Researcher: How does an antibody grip a site made of polar helix faces and a loop rich in proline and glycine, where much of the chemistry on offer is backbone? The target is a DUF6883 domain-containing protein from Verrucomicrobia subdivision 6.

Target sequence: MSSHDWQIEKSKITDYLLNERHPQGKAKALWFQSHGFHRKKWRVLLNSIRALLENRESEVMTNSPFGCRIVIRGTIPTPQGNPVRIITVWQRDRQTLAPRLITAYPDRR

Starting antibody Fv: VH: DVQLQESGPGLVKPSQSLSLTCSVTGYSISGQALWNWIRQFPGNKLEWMGYIDNEGRTAYNPSLKNRVSITRDTSKNQFFLKLNSVTAEDTARYYCTRKYSFTDYWGQGTLVTVSA VL: DIVMTQSQKFMSTSVGDRVSITCKASQNINEYLAWYQQKPGQSPKLLIYSADSRSTGVPDRFTGSGSGTDFTLTINNMKSEDLADYFCQQRFTSPMTFGAGTKLELK

The two are predicted to dock like this:
């Protein structure tokens, strides 16, 4: 039930979202790092994403045979002090499981 | 190797506009960063005035009541502060700064005195 | 506006001491707090970002701690070059506001 139960794996943040050497995540990592998010302080980004879940601006759910994909948009604070808009994508594989973070990236609208 | 240098008049009369230039070397102001103006009053109080980002978007301290504008000229690699309708309370040392990632570069600051 | 309070305007200390400077936010700012050092005649210099992360080149005797509303900058093994003004700044909500500063002085 609670967004506290939603899964944000450390490796998703350290190895993907804040890893400038990741083949598919490099652009996202450079963007987050330019706003002051550092891999060695990965909990700062984790906490910003958790705060987004408590203050969602929009949430869109899409069901499929493979579960439910959840897209949440909103604004997060950054270590530099300018707020930024992001999109987070989550997957709930079954109704009995908590959603897990798939990715996050800038919402350029 | 990023350097910021403030320039402009050191003395401004009340009710006039204060205009300052920040000249940037060692980095393009079109690169990813926040370009800030911060002032320090007599007695050392610091006040964030606003920023312009690499795309030209601005944010301002509401305490300045729309008296402030920040603009840029990317061809000269400069950004500017304009503060309208100044009073003696606007006497301060004015700094331009660059915030990028985990770094925070400041100019040396320029003293602006508002006096008749 | 979020008010940042540094209740100690002056602190007297000696070389070798452990010094703690406090900063209190008027509302929750999570961990979005910076500490600045300013020596006479110089611009402020970033010491700590994100409450506990040292900026590049900052000695490990400087440590930051806290979250929410109560924050502390601690200087272990105080040195004479650490005599300066220290300011906290919140970066959680615009406008980004500063504390009034704490000046470290020798006894």
């Amino acid at each position: 039930m609670s967004s506290h139960d939603w899964q944000i794996e450390k490796s998703k943040i350290t190895d993907y979202l804040l890893n400038e050497r990741h083949p598919q995540g490099k652009a996202k990592a450079l963007w987050f790092q330019s706003h002051g998010f550092h891999r060695k302080k990965w909990r700062v980004l984790l906490n910003s994403i958790r705060a987004l879940l408590e203050n969602r601006e929009s949430e869109v759910m899409t069901n499929s045979p493979f579960g439910c994909r959840i897209v949440i948009r909103g604004t997060i604070p950054t270590p530099q002090g300018n707020p930024v808009r992001i999109i987070t994508v989550w997957q709930r594989d079954r109704q009995t499981l908590a959603p897990r973070l798939i990715t996050a990236y800038p919402d350029r609208r | 190797d990023v350097q910021l240098q403030e320039s402009g008049p050191g003395l401004v009369k009340p009710s006039q506009s204060l205009s300052l230039t920040c000249s940037v070397t060692g980095y393009s102001i079109s690169g990813q960063a926040l370009w800030n103006w911060i002032r320090q009053f007599p007695g050392n109080k610091l006040e964030w005035m606003g920023y312009i980002d690499n795309e030209g978007r601005t944010a301002y301290n509401p305490s300045l009541k729309n008296r402030v504008s920040i603009t840029r000229d990317t061809s000269k690699n400069q950004f500017f502060l304009k503060l309208n309708s100044v009073t003696a309370e606007d006497t301060a040392r004015y700094y331009c700064t660059r915030k990028y990632s985990f770094t925070d570069y400041w100019g040396q600051g320029t003293l602006v005195t508002v006096s008749a | 506006d979020i008010v940042m309070t540094q209740s100690q305007k002056f602190m007297s200390t000696s070389v070798g001491d452990r010094v703690s400077i406090t900063c209190k936010a008027s509302q929750n700012i999570n961990e979005y707090l910076a500490w600045y050092q300013q020596k006479p005649g110089q611009s402020p210099k970033l010491l700590i970002y994100s409450a506990d992360s040292r900026s590049t080149g900052v000695p490990d005797r400087f440590t930051g701690s806290g979250s929410g509303t109560d924050f502390t900058l601690t200087i272990n093994n105080m040195k004479s070059e650490d005599l300066a003004d220290y300011f906290c700044q919140q970066r959680f909500t615009s406008p980004m506001t500063f504390g009034a500063g704490t000046k470290l002085e020798l006894k």

Modeller: All structures and outcomes here are computed, so they forecast binding and do not measure it. H: and L: mark the antibody's heavy and light chains, each numbered sequentially, and unprefixed residues belong to the target. Each variant is compared with the baseline, the best design so far.

Researcher: H:Y100 in CDR-H3 rests against the target's S34. What does H:Y100S do?

Modeller: It is predicted to be severely damaging. No reliable binding geometry emerges, perhaps because serine is too short to fill the space tyrosine leaves.

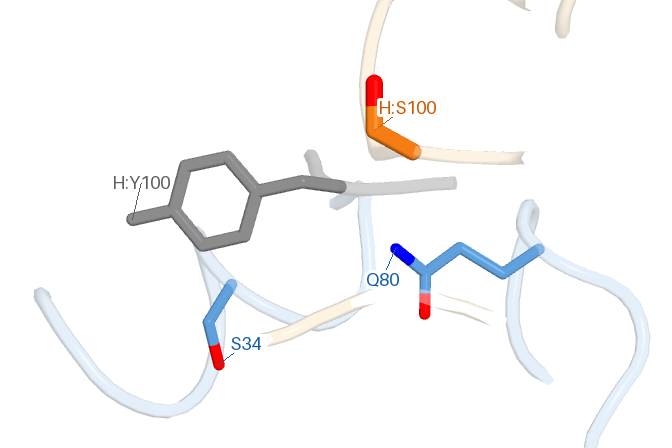
H:Y100S near S34 and Q80, with the old side chain gray, the new one orange and target residues blue, as in all close-ups. Each close-up shows one of several predicted models, with close polar atoms joined by dashes; the text follows the consensus of the predictions, so the two can differ.

Researcher: In CDR-L2, L:D52 and L:S53 both graze K41. What about L:D52L with L:S53R?

Modeller: The pair is far inferior by the score, and its placement is uncertain. Removing a negative charge and adding a positive one beside a lysine is plausibly repulsive, though the two effects cannot be separated.

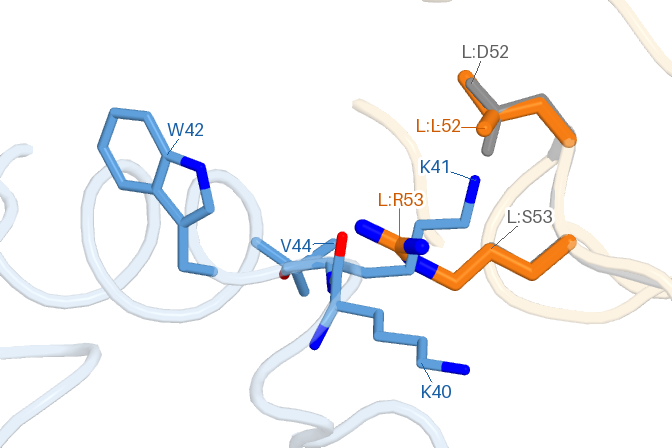
L:D52L and L:S53R, overlaid on the baseline pose, near K40, K41, W42 and V44.

Researcher: L:S55, in the same loop, has no lasting target contact. And L:S55A?

Modeller: That is predicted to be tolerated, without gain. Alanine also stays clear of the target. Elsewhere, L:R91 loses its hydrogen bond to the P79 backbone at no evident cost.

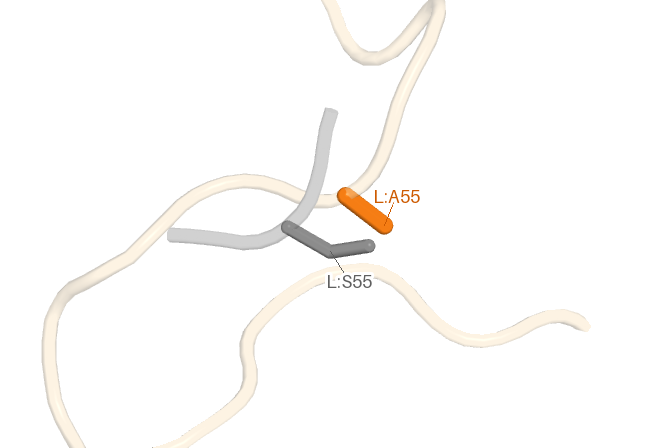
L:S55A, with no target residue close enough to draw.

Researcher: Take L:D52N alone, at the aspartate that brushes K41.

Modeller: It is predicted to weaken binding, and the complex cannot be modelled confidently. Asparagine keeps the size but drops the charge, suggesting that attraction to K41 matters even with little direct contact.

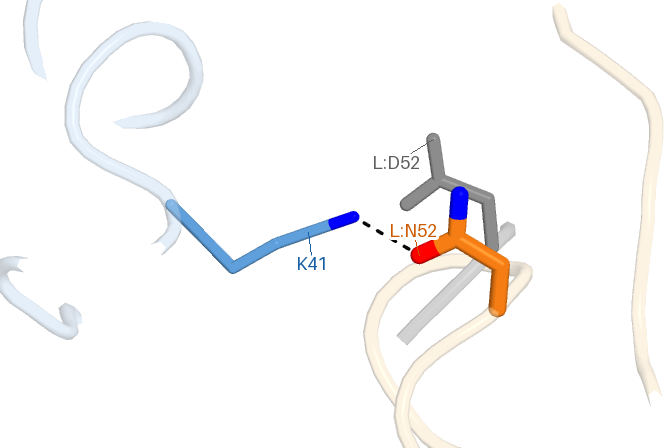
L:D52N beside K41.

Researcher: H:Q32 in CDR-H1 hydrogen-bonds to H35 of the target. How does H:Q32G fare?

Modeller: It is about level by the score. Glycine makes no persistent contact, so that bond seems to contribute little. The starting design remains the baseline.

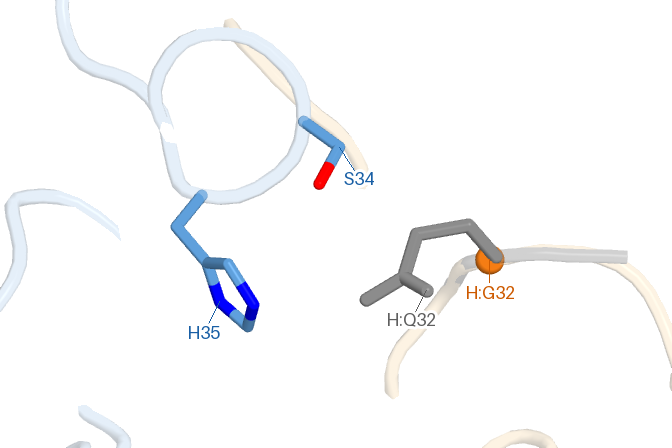
H:Q32G near the target's S34 and H35.

Researcher: The framework residue L:Y49 lightly touches the target's H38. What comes of L:Y49N?

Modeller: It is predicted to strengthen binding greatly and becomes the baseline. Asparagine hydrogen-bonds to the backbone of P79. Proline has no backbone NH, but its carbonyl can accept a bond from an amide, and this probably anchors the loop better than a glancing ring does.

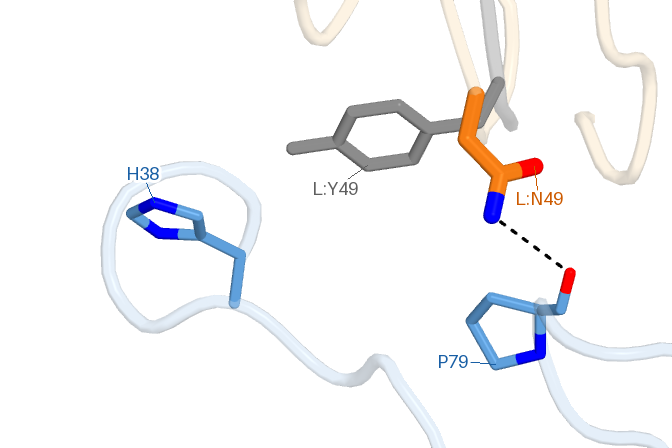
L:Y49N with the target's H38 and P79.

Researcher: L:Y32 in CDR-L1 lies against V44, P77, T78 and P79, and hydrogen-bonds to S48 and the P77 backbone. What happens with L:Y32D?

Modeller: This is computed to be highly unfavorable, with no trustworthy pose. A short carboxylate probably pays heavily to shed water against this largely nonpolar patch.

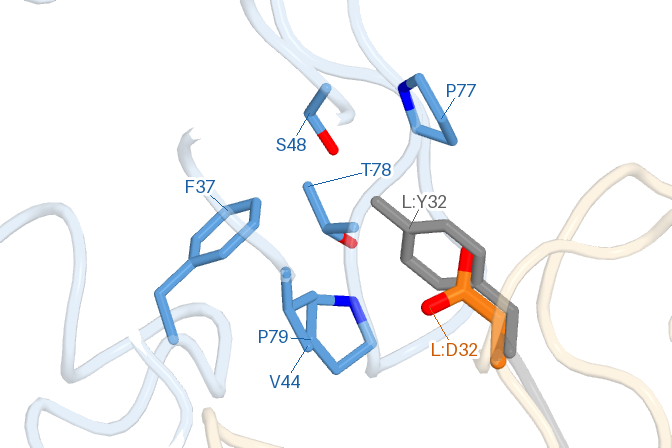
L:Y32D, overlaid on the baseline pose, near V44, S48 and P77 to P79.

Researcher: And L:Y32E, replacing the same tyrosine with a longer side chain?

Modeller: It too is far inferior by the score, with no dependable placement. Extra reach brings no rescue, which points to the charge as the problem.

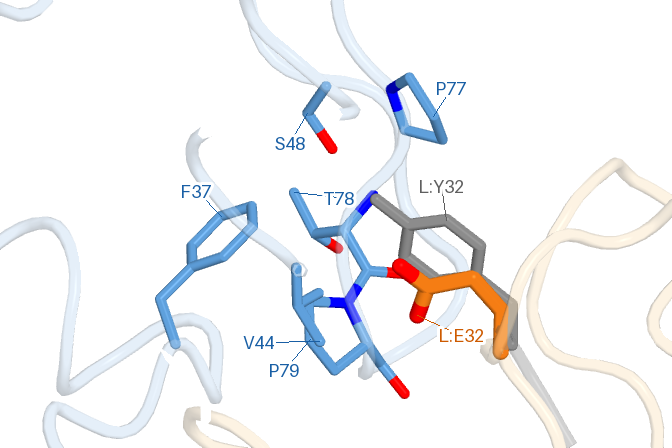
L:Y32E, overlaid on the baseline pose, near V44, S48 and P77 to P79.

Researcher: In this baseline, H:Q32 leans on S34 as well as bonding to the target's H35. What does H:Q32G do now?

Modeller: Again it is predicted to be tolerated, without improvement. Both contacts disappear, so the glutamine looks dispensable in either background.

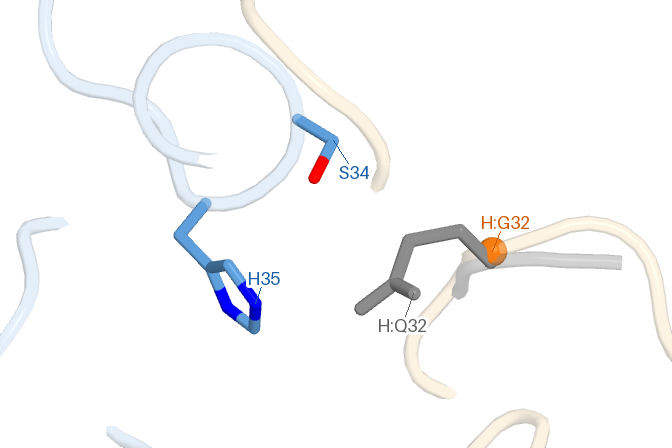
H:Q32G in the L:Y49N background, near the target's S34 and H35.

Researcher: L:N49 bonds to the P79 backbone. How does L:N49S compare?

Modeller: Binding is predicted to weaken. Serine only skims the target's H38 and apparently cannot reach P79. The benefit of asparagine therefore seems to involve more than removing tyrosine's bulk.

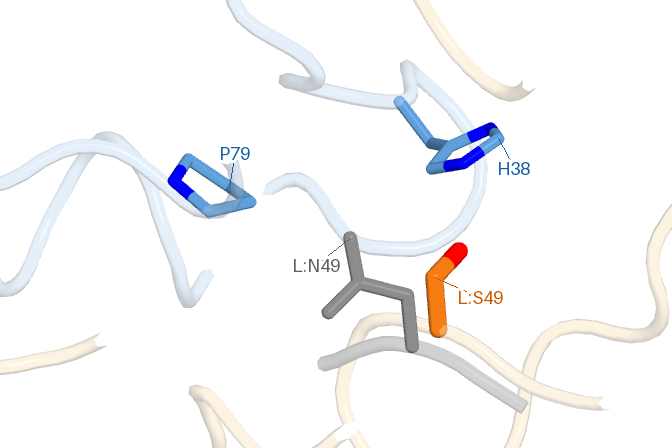
L:N49S with the target's H38 and P79.

Researcher: Back to L:Y32, with its packing from V44 to the proline loop and its bonds to S48 and P77. What about L:Y32M?

Modeller: That is computed to be favorable and is carried forward. Methionine packs against P77 and T78 and gives up the hydrogen bonds. A flexible, nonpolar chain may fit the loop more comfortably, though the contacts alone do not explain the gain.

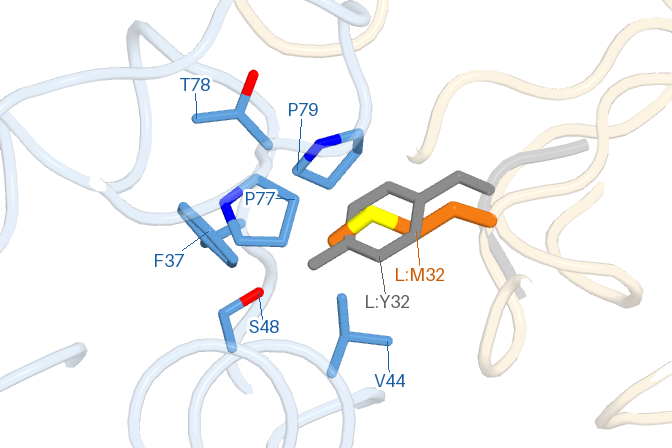
L:Y32M near V44, S48 and P77 to P79.

Researcher: H:R57 in CDR-H2 has no stable contact with the target. Does H:R57T matter?

Modeller: It is computed to be neutral. Threonine does not engage either, so the position probably lies outside the working interface.

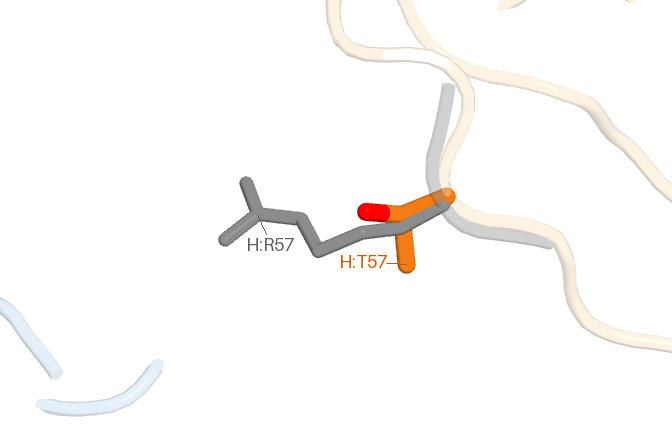
H:R57T, with no target residue within drawing range.

Researcher: L:M96 in CDR-L3 sits against G81. What is the effect of L:M96Q?

Modeller: The two are comparable by the score. Glutamine covers G81 as well, suggesting that similar length suffices despite the added polarity. Methionine stays.

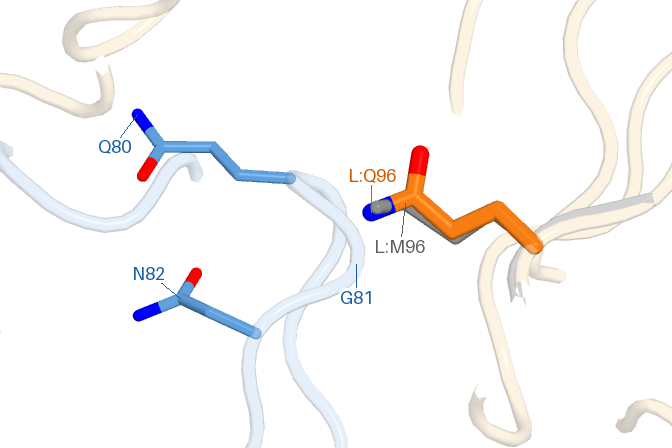
L:M96Q near Q80, G81 and N82.

Researcher: H:Y100 still rests on S34. What does H:Y100K give?

Modeller: It is predicted to be tolerated, though it is not adopted. Lysine just reaches Q80, and H:L34 gains packing there. Meanwhile H:S101 loses its bonds to the Q33 and S34 backbone, and H:F102 leaves G36. The trade appears even. Given the serine result in the starting design, length may matter more than a ring.

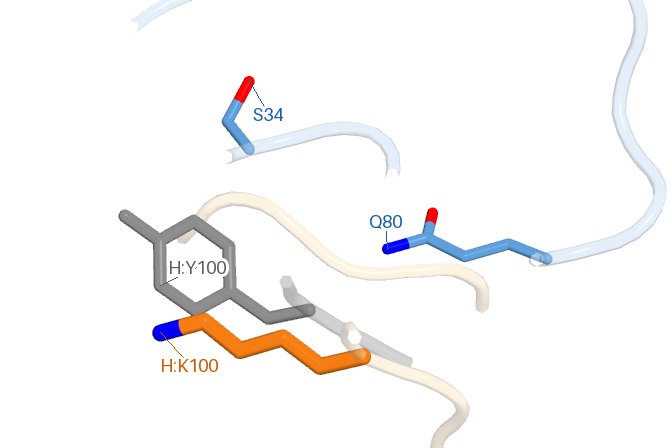
H:Y100K near S34 and Q80.

Researcher: And L:M96H, again at the methionine covering G81?

Modeller: No clear change in binding is predicted. Histidine packs on G81 and bonds to its backbone, H:Q32 bonds to Q80, and H:L34 meets Q80 and G81. However, L:E31 loses its bond to N47, and L:N49 and L:R91 lose theirs to P79. Gains and losses seem to cancel, so the baseline stands.

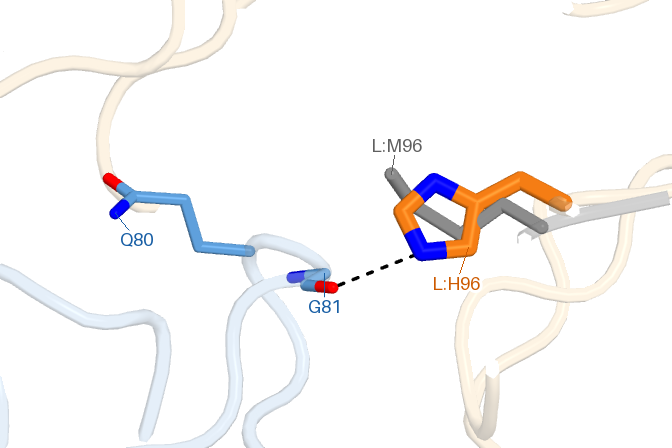
L:M96H beside Q80 and G81.

Researcher: Consider H:Y100K together with L:S94L. The tyrosine contacts S34, while L:S94 in CDR-L3 has no regular partner.

Modeller: The combination is predicted to be advantageous, and both substitutions join the baseline. Leucine packs against P83, and L:M32 adds contact with P79. Lysine again brushes Q80, with the same heavy-chain contact trade as before. Since H:Y100K alone is neutral, leucine against the proline ring is the likelier source of the gain, although it may depend on the lysine.

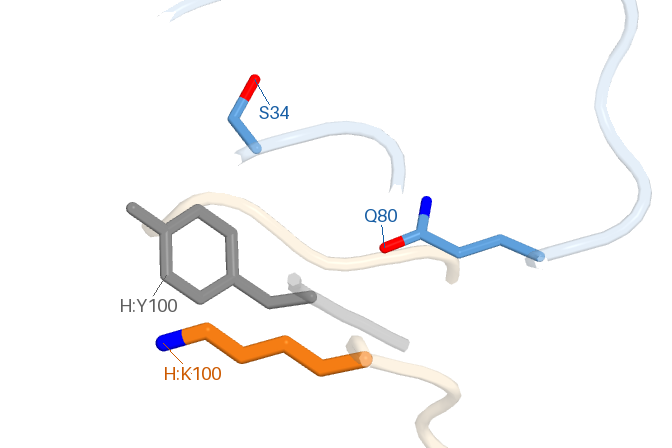
H:Y100K, one substitution of the pair, near S34 and Q80.

Researcher: L:M32 now lies along P77, T78 and P79. What about L:M32F?

Modeller: The variant is inferior by the score. Phenylalanine keeps those contacts and adds V44, so touching more is no guarantee of a better fit. As with tyrosine, a rigid ring may suit this surface less well than methionine.

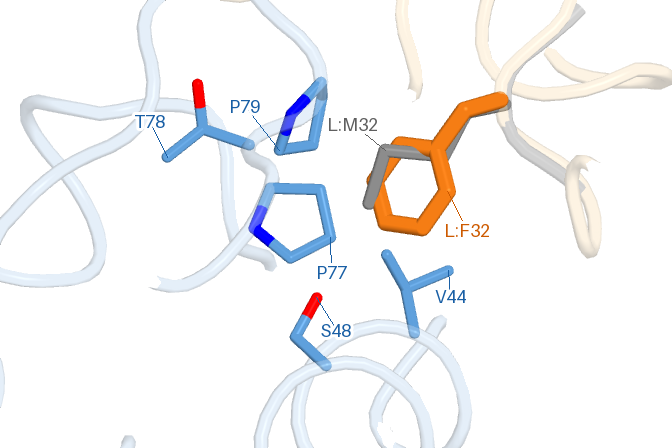
L:M32F near V44, S48 and P77 to P79.

Researcher: H:T103 in CDR-H3 makes no sustained contact, and L:F92 in CDR-L3 presses against P77. How do H:T103S and L:F92K do together?

Modeller: They are predicted to weaken binding sharply. Serine stays off the target, and lysine still touches P77. Replacing an aromatic face with a charged chain against proline is the likelier cause, but an indirect effect of H:T103S cannot be excluded.

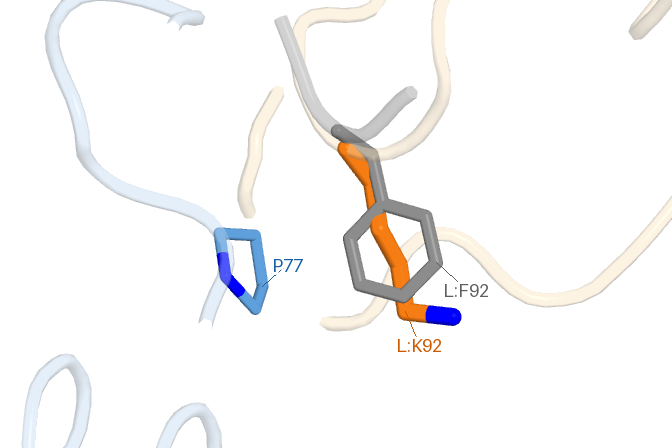
L:F92K beside P77.

Researcher: Which design comes out best overall?

Modeller: The one carrying L:Y49N, L:Y32M, H:Y100K and L:S94L. It is far superior to the start by the score, and its interface is modelled with confidence.

Final sequence: VH: DVQLQESGPGLVKPSQSLSLTCSVTGYSISGQALWNWIRQFPGNKLEWMGYIDNEGRTAYNPSLKNRVSITRDTSKNQFFLKLNSVTAEDTARYYCTRKKSFTDYWGQGTLVTVSA VL: DIVMTQSQKFMSTSVGDRVSITCKASQNINEMLAWYQQKPGQSPKLLINSADSRSTGVPDRFTGSGSGTDFTLTINNMKSEDLADYFCQQRFTLPMTFGAGTKLELK

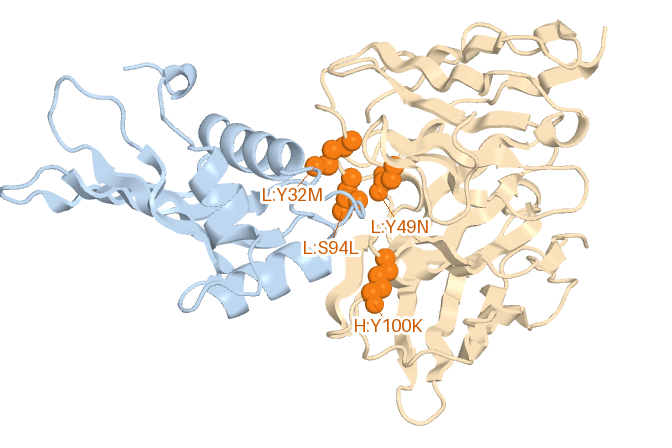
The final complex, with the target pale blue, the binder pale orange and side chains that differ from the start as orange spheres.

Researcher: So what does this target want from a binder?

Modeller: The predictions favor a close hold on the loop from P77 to P83. Its prolines suit nonpolar partners: flexible L:M32 along P77 to P79, aromatic L:F92 on P77 and L:L94 on P83. The P79 backbone suits a donor with enough reach, notably L:N49, with L:R91 also bonding there. H:L34 and H:Y51 cover N82, H:S101 bonds to Q80, and methionine, glutamine or histidine at L:96 can cover G81.

Around that loop, the final model has L:D52 in a salt bridge with K41, L:E31 bonded to N47 and H:F102 against the target's H38. H:32, H:57 and L:55 appear forgiving. The predictions argue against acids at L:32, serine at H:100 or L:49, losing the negative charge near K41 and, less certainly, lysine at L:92.